User: How can a small helical binder cover a patch of PhoB where oily phenylalanine, methionine and leucine side chains lie among histidines, threonines and backbone groups able to form hydrogen bonds?

The PhoB target sequence: MGPTEFKMLHFFMTHQEGVYSREQLLNNVWGTNVYVEDRTVDVHIRRLRKALEDAGHDKLIQTVRGAGYRFSTKA

The starting minibinder: MSEEEKQAIKDIKLMANAFKEIVRDDAKKGKKKSSFKNLKKLVKEMYEYMKDELKKKGMKNAMKVLEEEFDKVFKKIEKYL

Backbone model:
């Protein structure tokens, strides 16, 4: 995992159960002053899920259709 | 202590508690030793990332809390290795 995936995981684990849109993730992980496309969020979500899969925990990051992504240990 | 450091300490405790919950749930599910080895690796990488970030910010109190809280997580994982 790279620095962005660690920052994303840190955000999710400190904001458990909340559903965050791509735009909200951009603002919280990359910051409001960074010009990054929405599809970049999806790339880093995939990388984070892949890294979590190696530990058996890819399901911790859930896609909520039409709304965004959520971290939950209660899956 | 600054408000930023107080927030960092709160975040550390949330992270450590989440990892302890994950270890407990994996143990209930009868996960294999290899799963706990991979989980330990993930937790260690997250610990090193957070430690490095706190060091850059000079947050000495938060660094101490990080070490203490994550030591509890590592000890819990070690029970299954």
């Amino acid at each position: 995992m790279g620095p962005t995936e660690f920052k994303m995981l840190h955000f999710f684990m400190t904001h458990q159960e909340g559903v965050y849109s791509r735009e909200q993730l951009l603002n919280n992980v990359w910051g409001t002053n960074v010009y990054v496309e929405d599809r970049t969020v999806d790339v880093h979500i995939r990388r984070l899920r892949k890294a979590l899969e190696d530990a058996g925990h890819d399901k911790l990051i859930q896609t909520v259709r039409g709304a965004g992504y959520r971290f939950s240990t209660k899956a | 202590m600054s408000e930023e450091e107080k927030q960092a300490i709160k975040d550390i405790k949330l992270m450590a508690n989440a990892f302890k919950e994950i270890v407990r749930d994996d143990a209930k599910k009868g996960k294999k030793k290899s799963s706990f080895k991979n989980l330990k690796k993930l937790v260690k990488e997250m610990y090193e990332y957070m430690k490095d970030e706190l060091k850059k910010k000079g947050m000495k109190n938060a660094m101490k809390v990080l070490e203490e809280e994550f030591d509890k997580v590592f000890k819990k994982i070690e029970k299954y290795l």

Model: It has to combine nonpolar packing with well-placed polar groups. Initially, the binder's first helix meets target His10, Met13, Thr14, His57 and Thr73, while its second meets target Met1, Phe6, Lys7, His10, Asp54 and Ala55. All structures and outcomes here are computed predictions, not measurements.

User: The starting design is the current lead. Is a variant with aspartate 11 to histidine and tyrosine 49 to phenylalanine predicted to bind more tightly or more loosely?

Model: Far more loosely. His11 still lies against target His10 and Thr14, and Phe49 against target Phe6 and Lys7, so the contacts don't explain it. A negative charge and a hydroxyl disappear together, and either could matter.

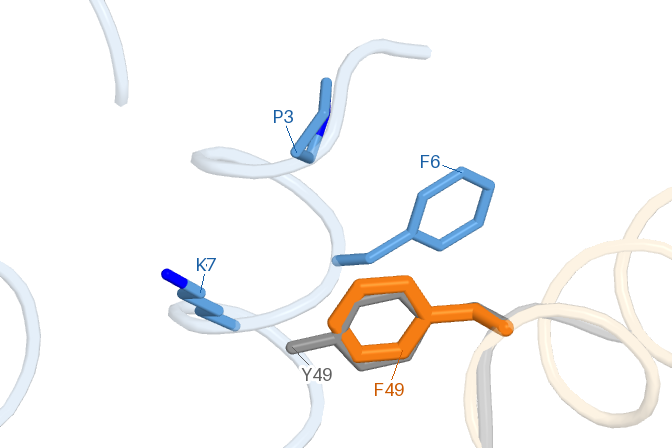
Tyrosine 49 to phenylalanine, with the old side chain gray, the new one orange, and target Pro3, Phe6 and Lys7 blue. Only one of the repeated predictions is pictured each time, with dashes for its possible hydrogen bonds; the discussion ignores those that don't recur across predictions.

User: How does methionine 50 to tyrosine look for binding?

Model: Poor; predicted binding deteriorates. On the second helix, Tyr50 keeps methionine's contact with target His10 and adds a hydrogen bond to it, but binder Met15 loses target Thr14. The rigid ring may disturb neighboring packing.

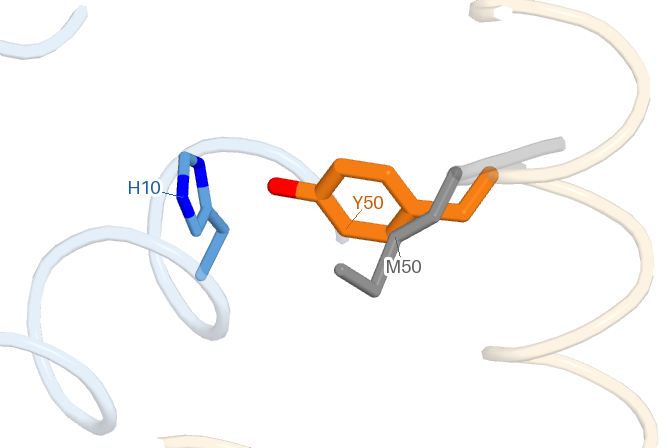
Methionine 50 to tyrosine, beside target His10.

User: In the model, do asparagine 17 to serine and glutamate 21 to lysine tighten or loosen the complex?

Model: They tighten it, making this the current lead. Position 17 has no lasting target contact either way. Glu21 hydrogen-bonds to target Thr73, whereas Lys21 bonds to that loop residue's backbone and also rests against it. Lysine's long, amine-tipped chain plausibly suits the loop, though neither substitution is tested alone.

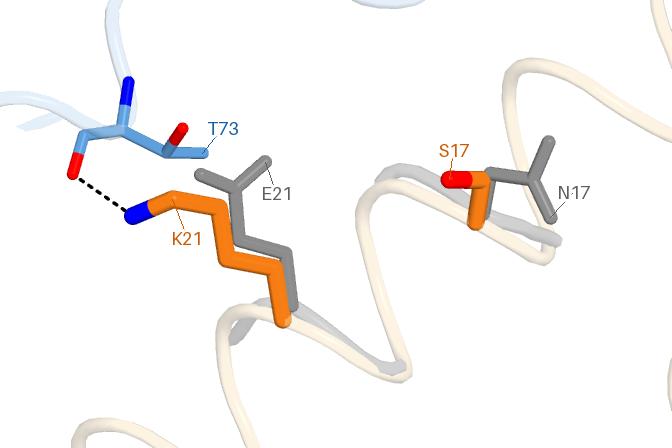
Glutamate 21 to lysine and asparagine 17 to serine, with target Thr73.

User: Is phenylalanine 19 to tyrosine with aspartate 26 to serine an improvement or a regression?

Model: A predicted regression. Position 19 still touches target Met13, and position 26 still hydrogen-bonds to target His57. Elsewhere some packing is gained, but binder Asp11 loses target His10. The cost might come from a hydroxyl near oily methionine or from losing the charge beside histidine.

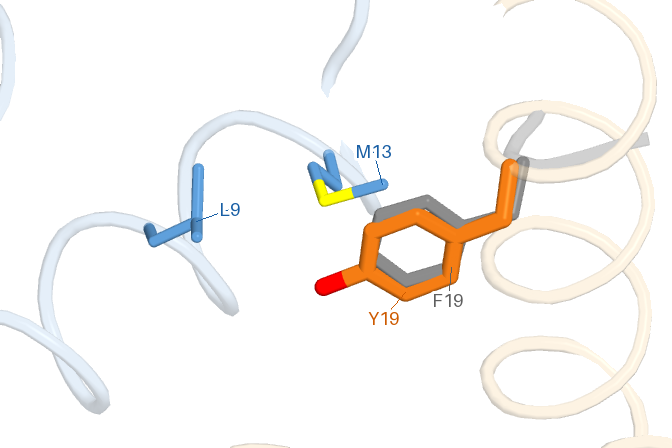
Phenylalanine 19 to tyrosine, near target Leu9 and Met13.

User: Does binding rise after aspartate 11 to tryptophan?

Model: No, it is predicted to fall sharply. Trp11 retains target His10 and Thr14 and also reaches His15. Despite that extra contact, this polar patch seems to prefer a small acid to a bulky ring.

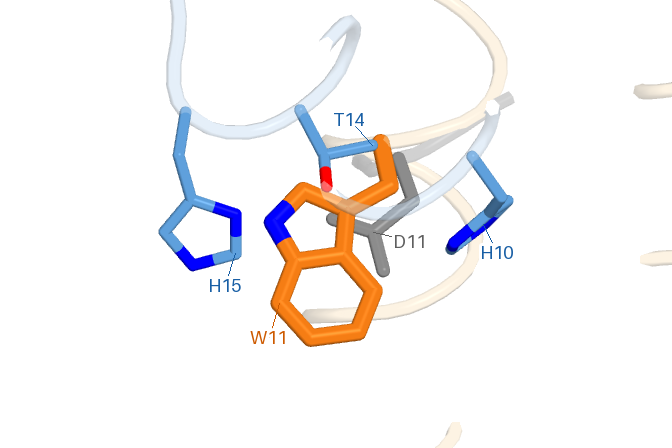
Aspartate 11 to tryptophan, with target His10, Thr14 and His15.

User: With leucine 14 to phenylalanine and lysine 21 to arginine, is the variant a tighter or looser binder than the current lead?

Model: Much looser, by prediction. Phe14 presses against target Met13, Thr14 and Gln16, which leucine only grazes. Arg21 gives up target Thr73 for a hydrogen bond to Gln16. Either crowding or the lost loop contact could be responsible.

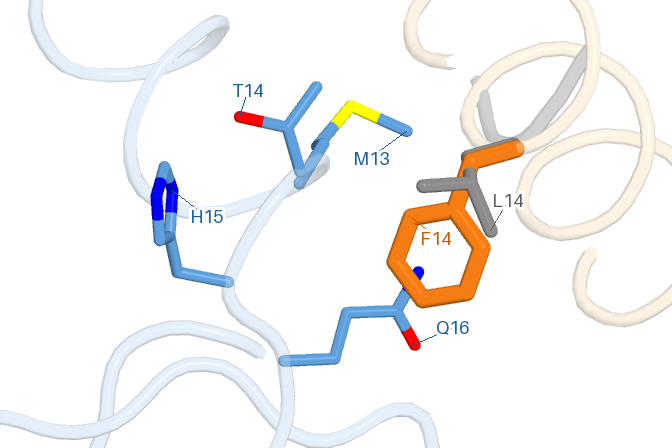
Leucine 14 to phenylalanine, with target Met13, Thr14, His15 and Gln16.

User: How do methionine 15 to isoleucine and leucine 39 to alanine look?

Model: Unremarkable, with predicted binding about unchanged, so the current lead stays. Ile15 keeps target His10, Met13 and Thr14. Leu39 brushes target Ala55 and His57, and Ala39 only Ala55. Binder Ile22 gains target Leu60, and binder Lys31 bonds to target Gly56's backbone, without net benefit.

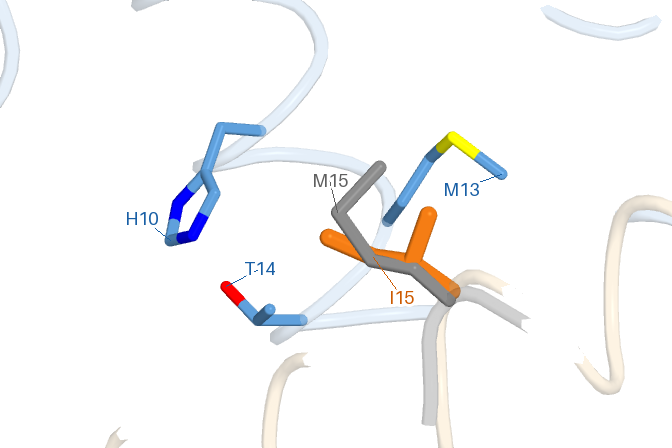
Methionine 15 to isoleucine, with target His10, Met13 and Thr14.

User: Does methionine 15 to isoleucine alone tighten or loosen the modelled complex?

Model: It tightens it and joins the current lead. Ile15 covers the same target residues as methionine, and binder Ile22 again reaches target Leu60. A branched, less flexible side chain may settle more readily against the target helix. By comparison, alanine at 39 appears to cancel this gain.

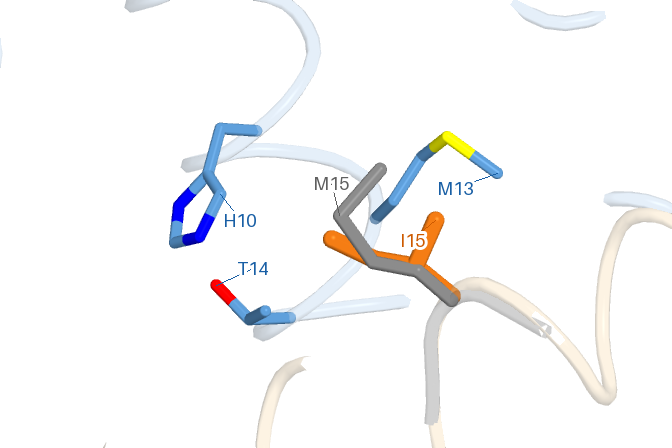
Methionine 15 to isoleucine, facing target His10, Met13 and Thr14.

User: Is serine 35 to leucine with leucine 42 to isoleucine an improvement or a regression?

Model: A predicted improvement, and both are carried forward. Leu35 sits against target Ala55, which serine hardly reaches, while position 42 moves from its present partner, target Ala55, to Leu52. Binder Leu39 and Asp26 also gain packing against target Ala55 and His57, respectively. Better nonpolar coverage is a likely reason, though the credit can't be divided.

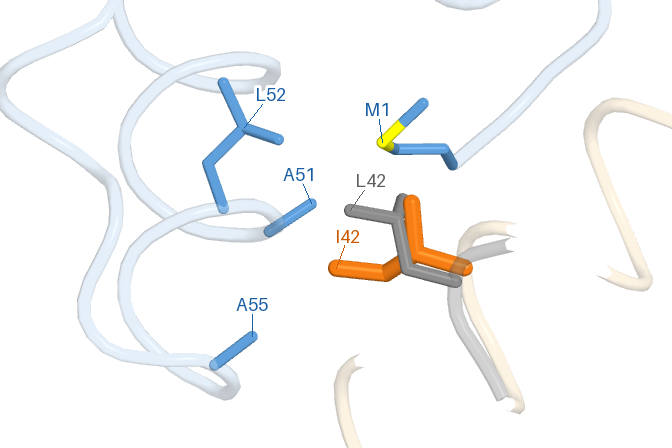
Leucine 42 to isoleucine, with target Met1, Ala51, Leu52 and Ala55.

User: Does binding rise after phenylalanine 19 to alanine?

Model: No, it stays about flat in the prediction, and Phe19 remains. Alanine loses most of the ring's contact with target Met13, suggesting that this contact contributes little.

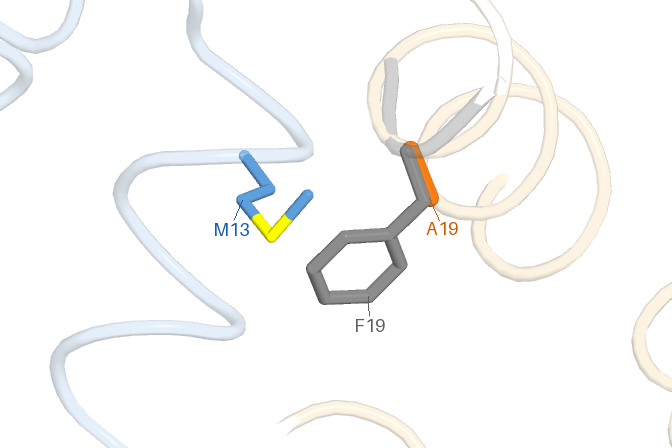
Phenylalanine 19 to alanine, beside target Met13.

User: Is the variant with lysine 21 to alanine and aspartate 26 to arginine tighter or looser?

Model: It is predicted to be far looser. Ala21 loses the backbone hydrogen bond to target Thr73 and scarcely reaches it. Arg26 still bonds to target His57 and adds contact with Gly56, but reverses the charge. Either change could hurt.

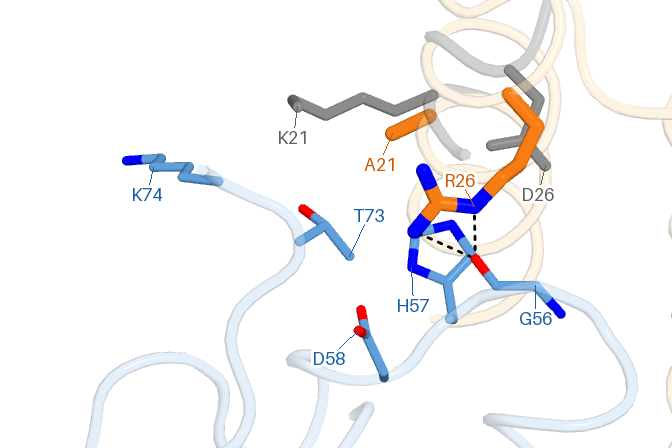
Aspartate 26 to arginine and lysine 21 to alanine, with target Gly56, His57 and Thr73.

User: How does glutamate 45 to tyrosine look for binding?

Model: Poor; computed binding weakens. Tyr45 lies against target Phe6 as glutamate does. Binder Tyr49 gains target His10, but binder Asp11 loses it, and binder Leu39 loses target Ala55. Accommodating the ring may unsettle the wider interface.

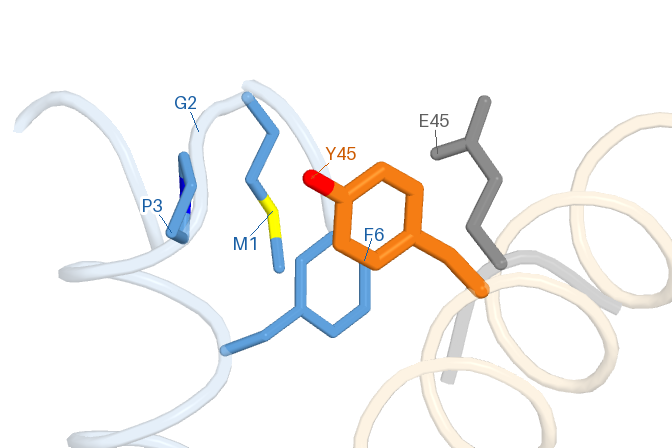
Glutamate 45 to tyrosine, with target Met1, Pro3 and Phe6.

User: Does tyrosine 49 to tryptophan tighten or loosen the complex?

Model: Neither; the modelled complex is about as tight, so Tyr49 stays. Tryptophan keeps target Phe6 and Lys7 and adds His10. Either ring seems adequate against the phenyl group and lysine's hydrocarbon stem.

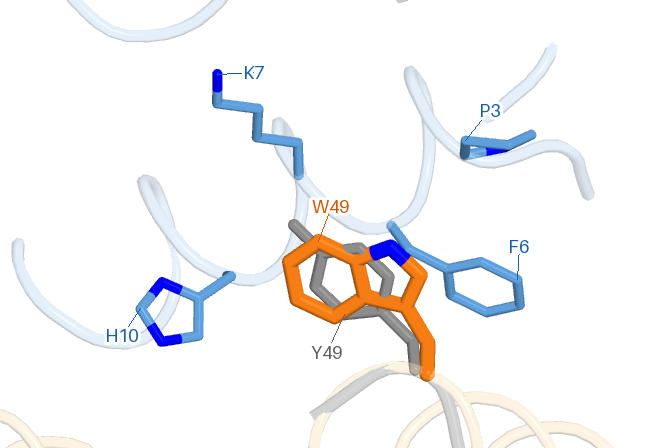
Tyrosine 49 to tryptophan, with target Pro3, Phe6, Lys7 and His10.

User: Is leucine 14 to asparagine an improvement or a regression?

Model: A regression in predicted binding. Leucine skims target Met13, Thr14 and Gln16, while asparagine skims only Gln16, and binder Asp11 loses target His10. Even light nonpolar contact here may support the neighboring interface.

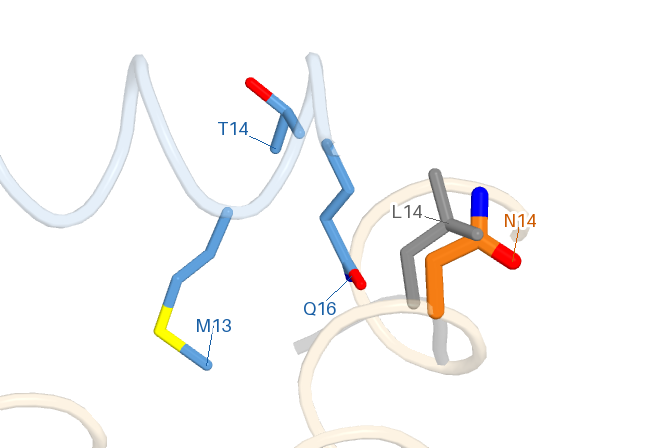
Leucine 14 to asparagine, with target Met13, Thr14 and Gln16.

User: Does binding rise after leucine 39 to tyrosine?

Model: No, predicted binding falls. Tyr39 trades packing against target Ala55 for a glancing touch on Leu52. Binder Asn38 gains hydrogen bonds to target Glu53 and the Ala51 backbone, but target His57 loses its packing with binder Ile22 and its bond to binder Asp26. The ring is probably too large here.

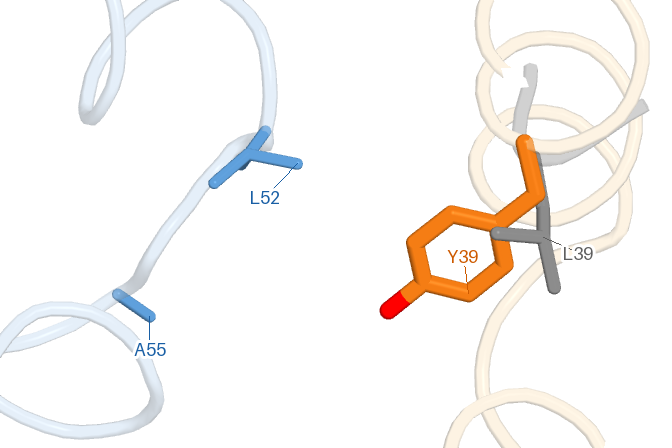
Leucine 39 to tyrosine, with target Leu52 and Ala55.

User: Do leucine 35 to tyrosine and tyrosine 49 to glutamate give a tighter or looser binder?

Model: A much looser one in the model, and the binder shifts position. Tyr35 leaves target Ala55 and just grazes Met1. Glu49 leaves target Phe6 and Lys7 to hydrogen-bond with His10. Binder Asp26, Leu39 and Glu45 also lose packing, and either substitution could drive the rearrangement.

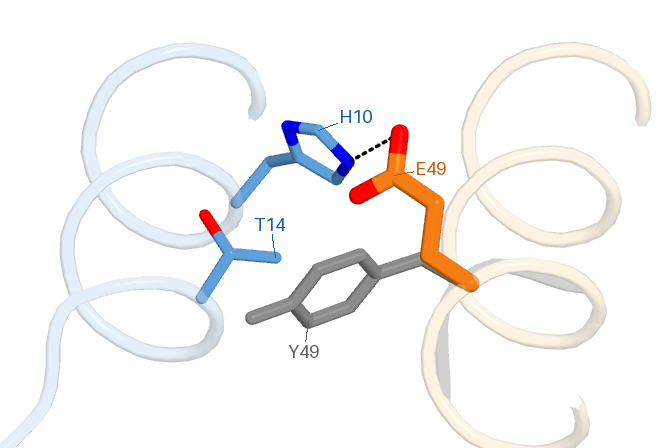
Tyrosine 49 to glutamate, with the old binder overlaid on the new pose, near target His10 and Thr14.

User: How do glutamate 45 to tryptophan and methionine 46 to leucine look?

Model: Unfavorable; expected binding declines. Trp45 keeps target Phe6 and adds Met1, while Leu46 keeps target Leu9 and His10 but loses Phe6. Despite gains elsewhere, binder Asp11 loses target His10. Leucine's shorter reach or another ring at 45 could explain it.

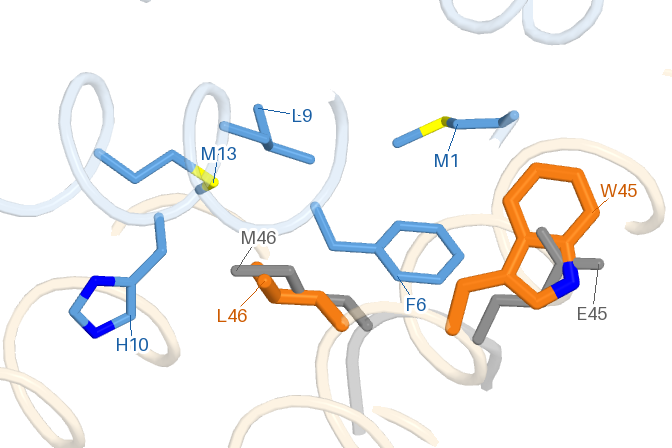
Methionine 46 to leucine and glutamate 45 to tryptophan, with target Met1, Phe6, Leu9 and His10.

User: Do aspartate 11 to tyrosine and asparagine 38 to valine tighten or loosen the modelled complex?

Model: They loosen it greatly. Tyr11 keeps target Thr14 but loses His10. Val38 still touches target Asp54 and Ala55, but its side chain cannot make asparagine's hydrogen bond to the Asp54 backbone. The result fits the other rings at 11, though valine's share is unknown.

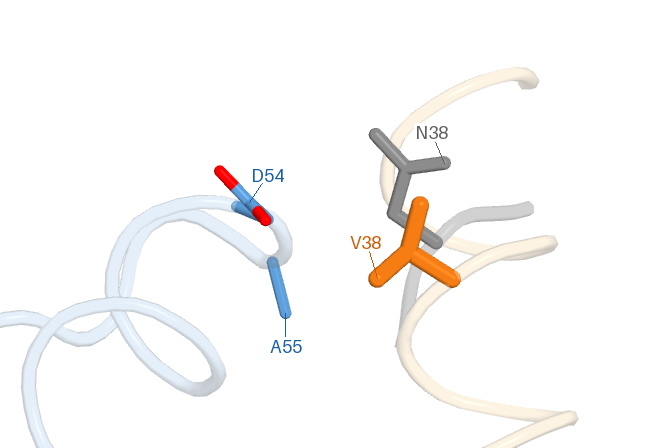
Asparagine 38 to valine, with target Asp54 and Ala55.

User: Which design is best overall?

Model: The current lead: MSEEEKQAIKDIKLIASAFKKIVRDDAKKGKKKSLFKNLKKIVKEMYEYMKDELKKKGMKNAMKVLEEEFDKVFKKIEKYL

It carries methionine 15 to isoleucine, asparagine 17 to serine, glutamate 21 to lysine, serine 35 to leucine and leucine 42 to isoleucine. Its predicted binding is far better than the starting design's, and its interface is modelled with confidence.

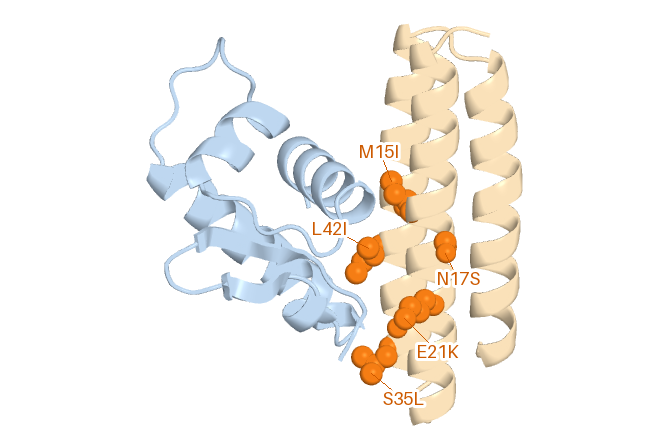
The final complex, with the target pale blue, the binder pale orange and side chains that differ from the start as orange spheres.

User: What does this target want from a binder?

Model: On the binder's first helix, the predictions favor small, acidic Asp11 at target His10 and Thr14, branched Ile15 over those residues and Met13, and leucine at 14. Further along, Lys21 bonds to the target Thr73 backbone, while nonpolar Ile22 and acidic Asp26 meet target His57.

On the second helix, they favor aliphatic Leu35, Leu39 and Ile42 around target Leu52 and Ala55, with Asn38 bonding to the target Asp54 backbone. Binder Glu45, flexible Met46 and Met50, and tyrosine or tryptophan at 49 cover the target helix bearing Phe6 and His10. Support for binder positions 21, 26, 35, 38, 42 and 46 comes only from paired substitutions, Ile22 is untested, and the ring at 19 appears dispensable.

The predictions disfavor rings at binder position 11 most clearly, along with tyrosine at 39, 45 or 50, asparagine at 14 and, apparently, alanine at 39. Extra contacts from a larger side chain often bring no predicted gain, especially when existing ones are lost elsewhere.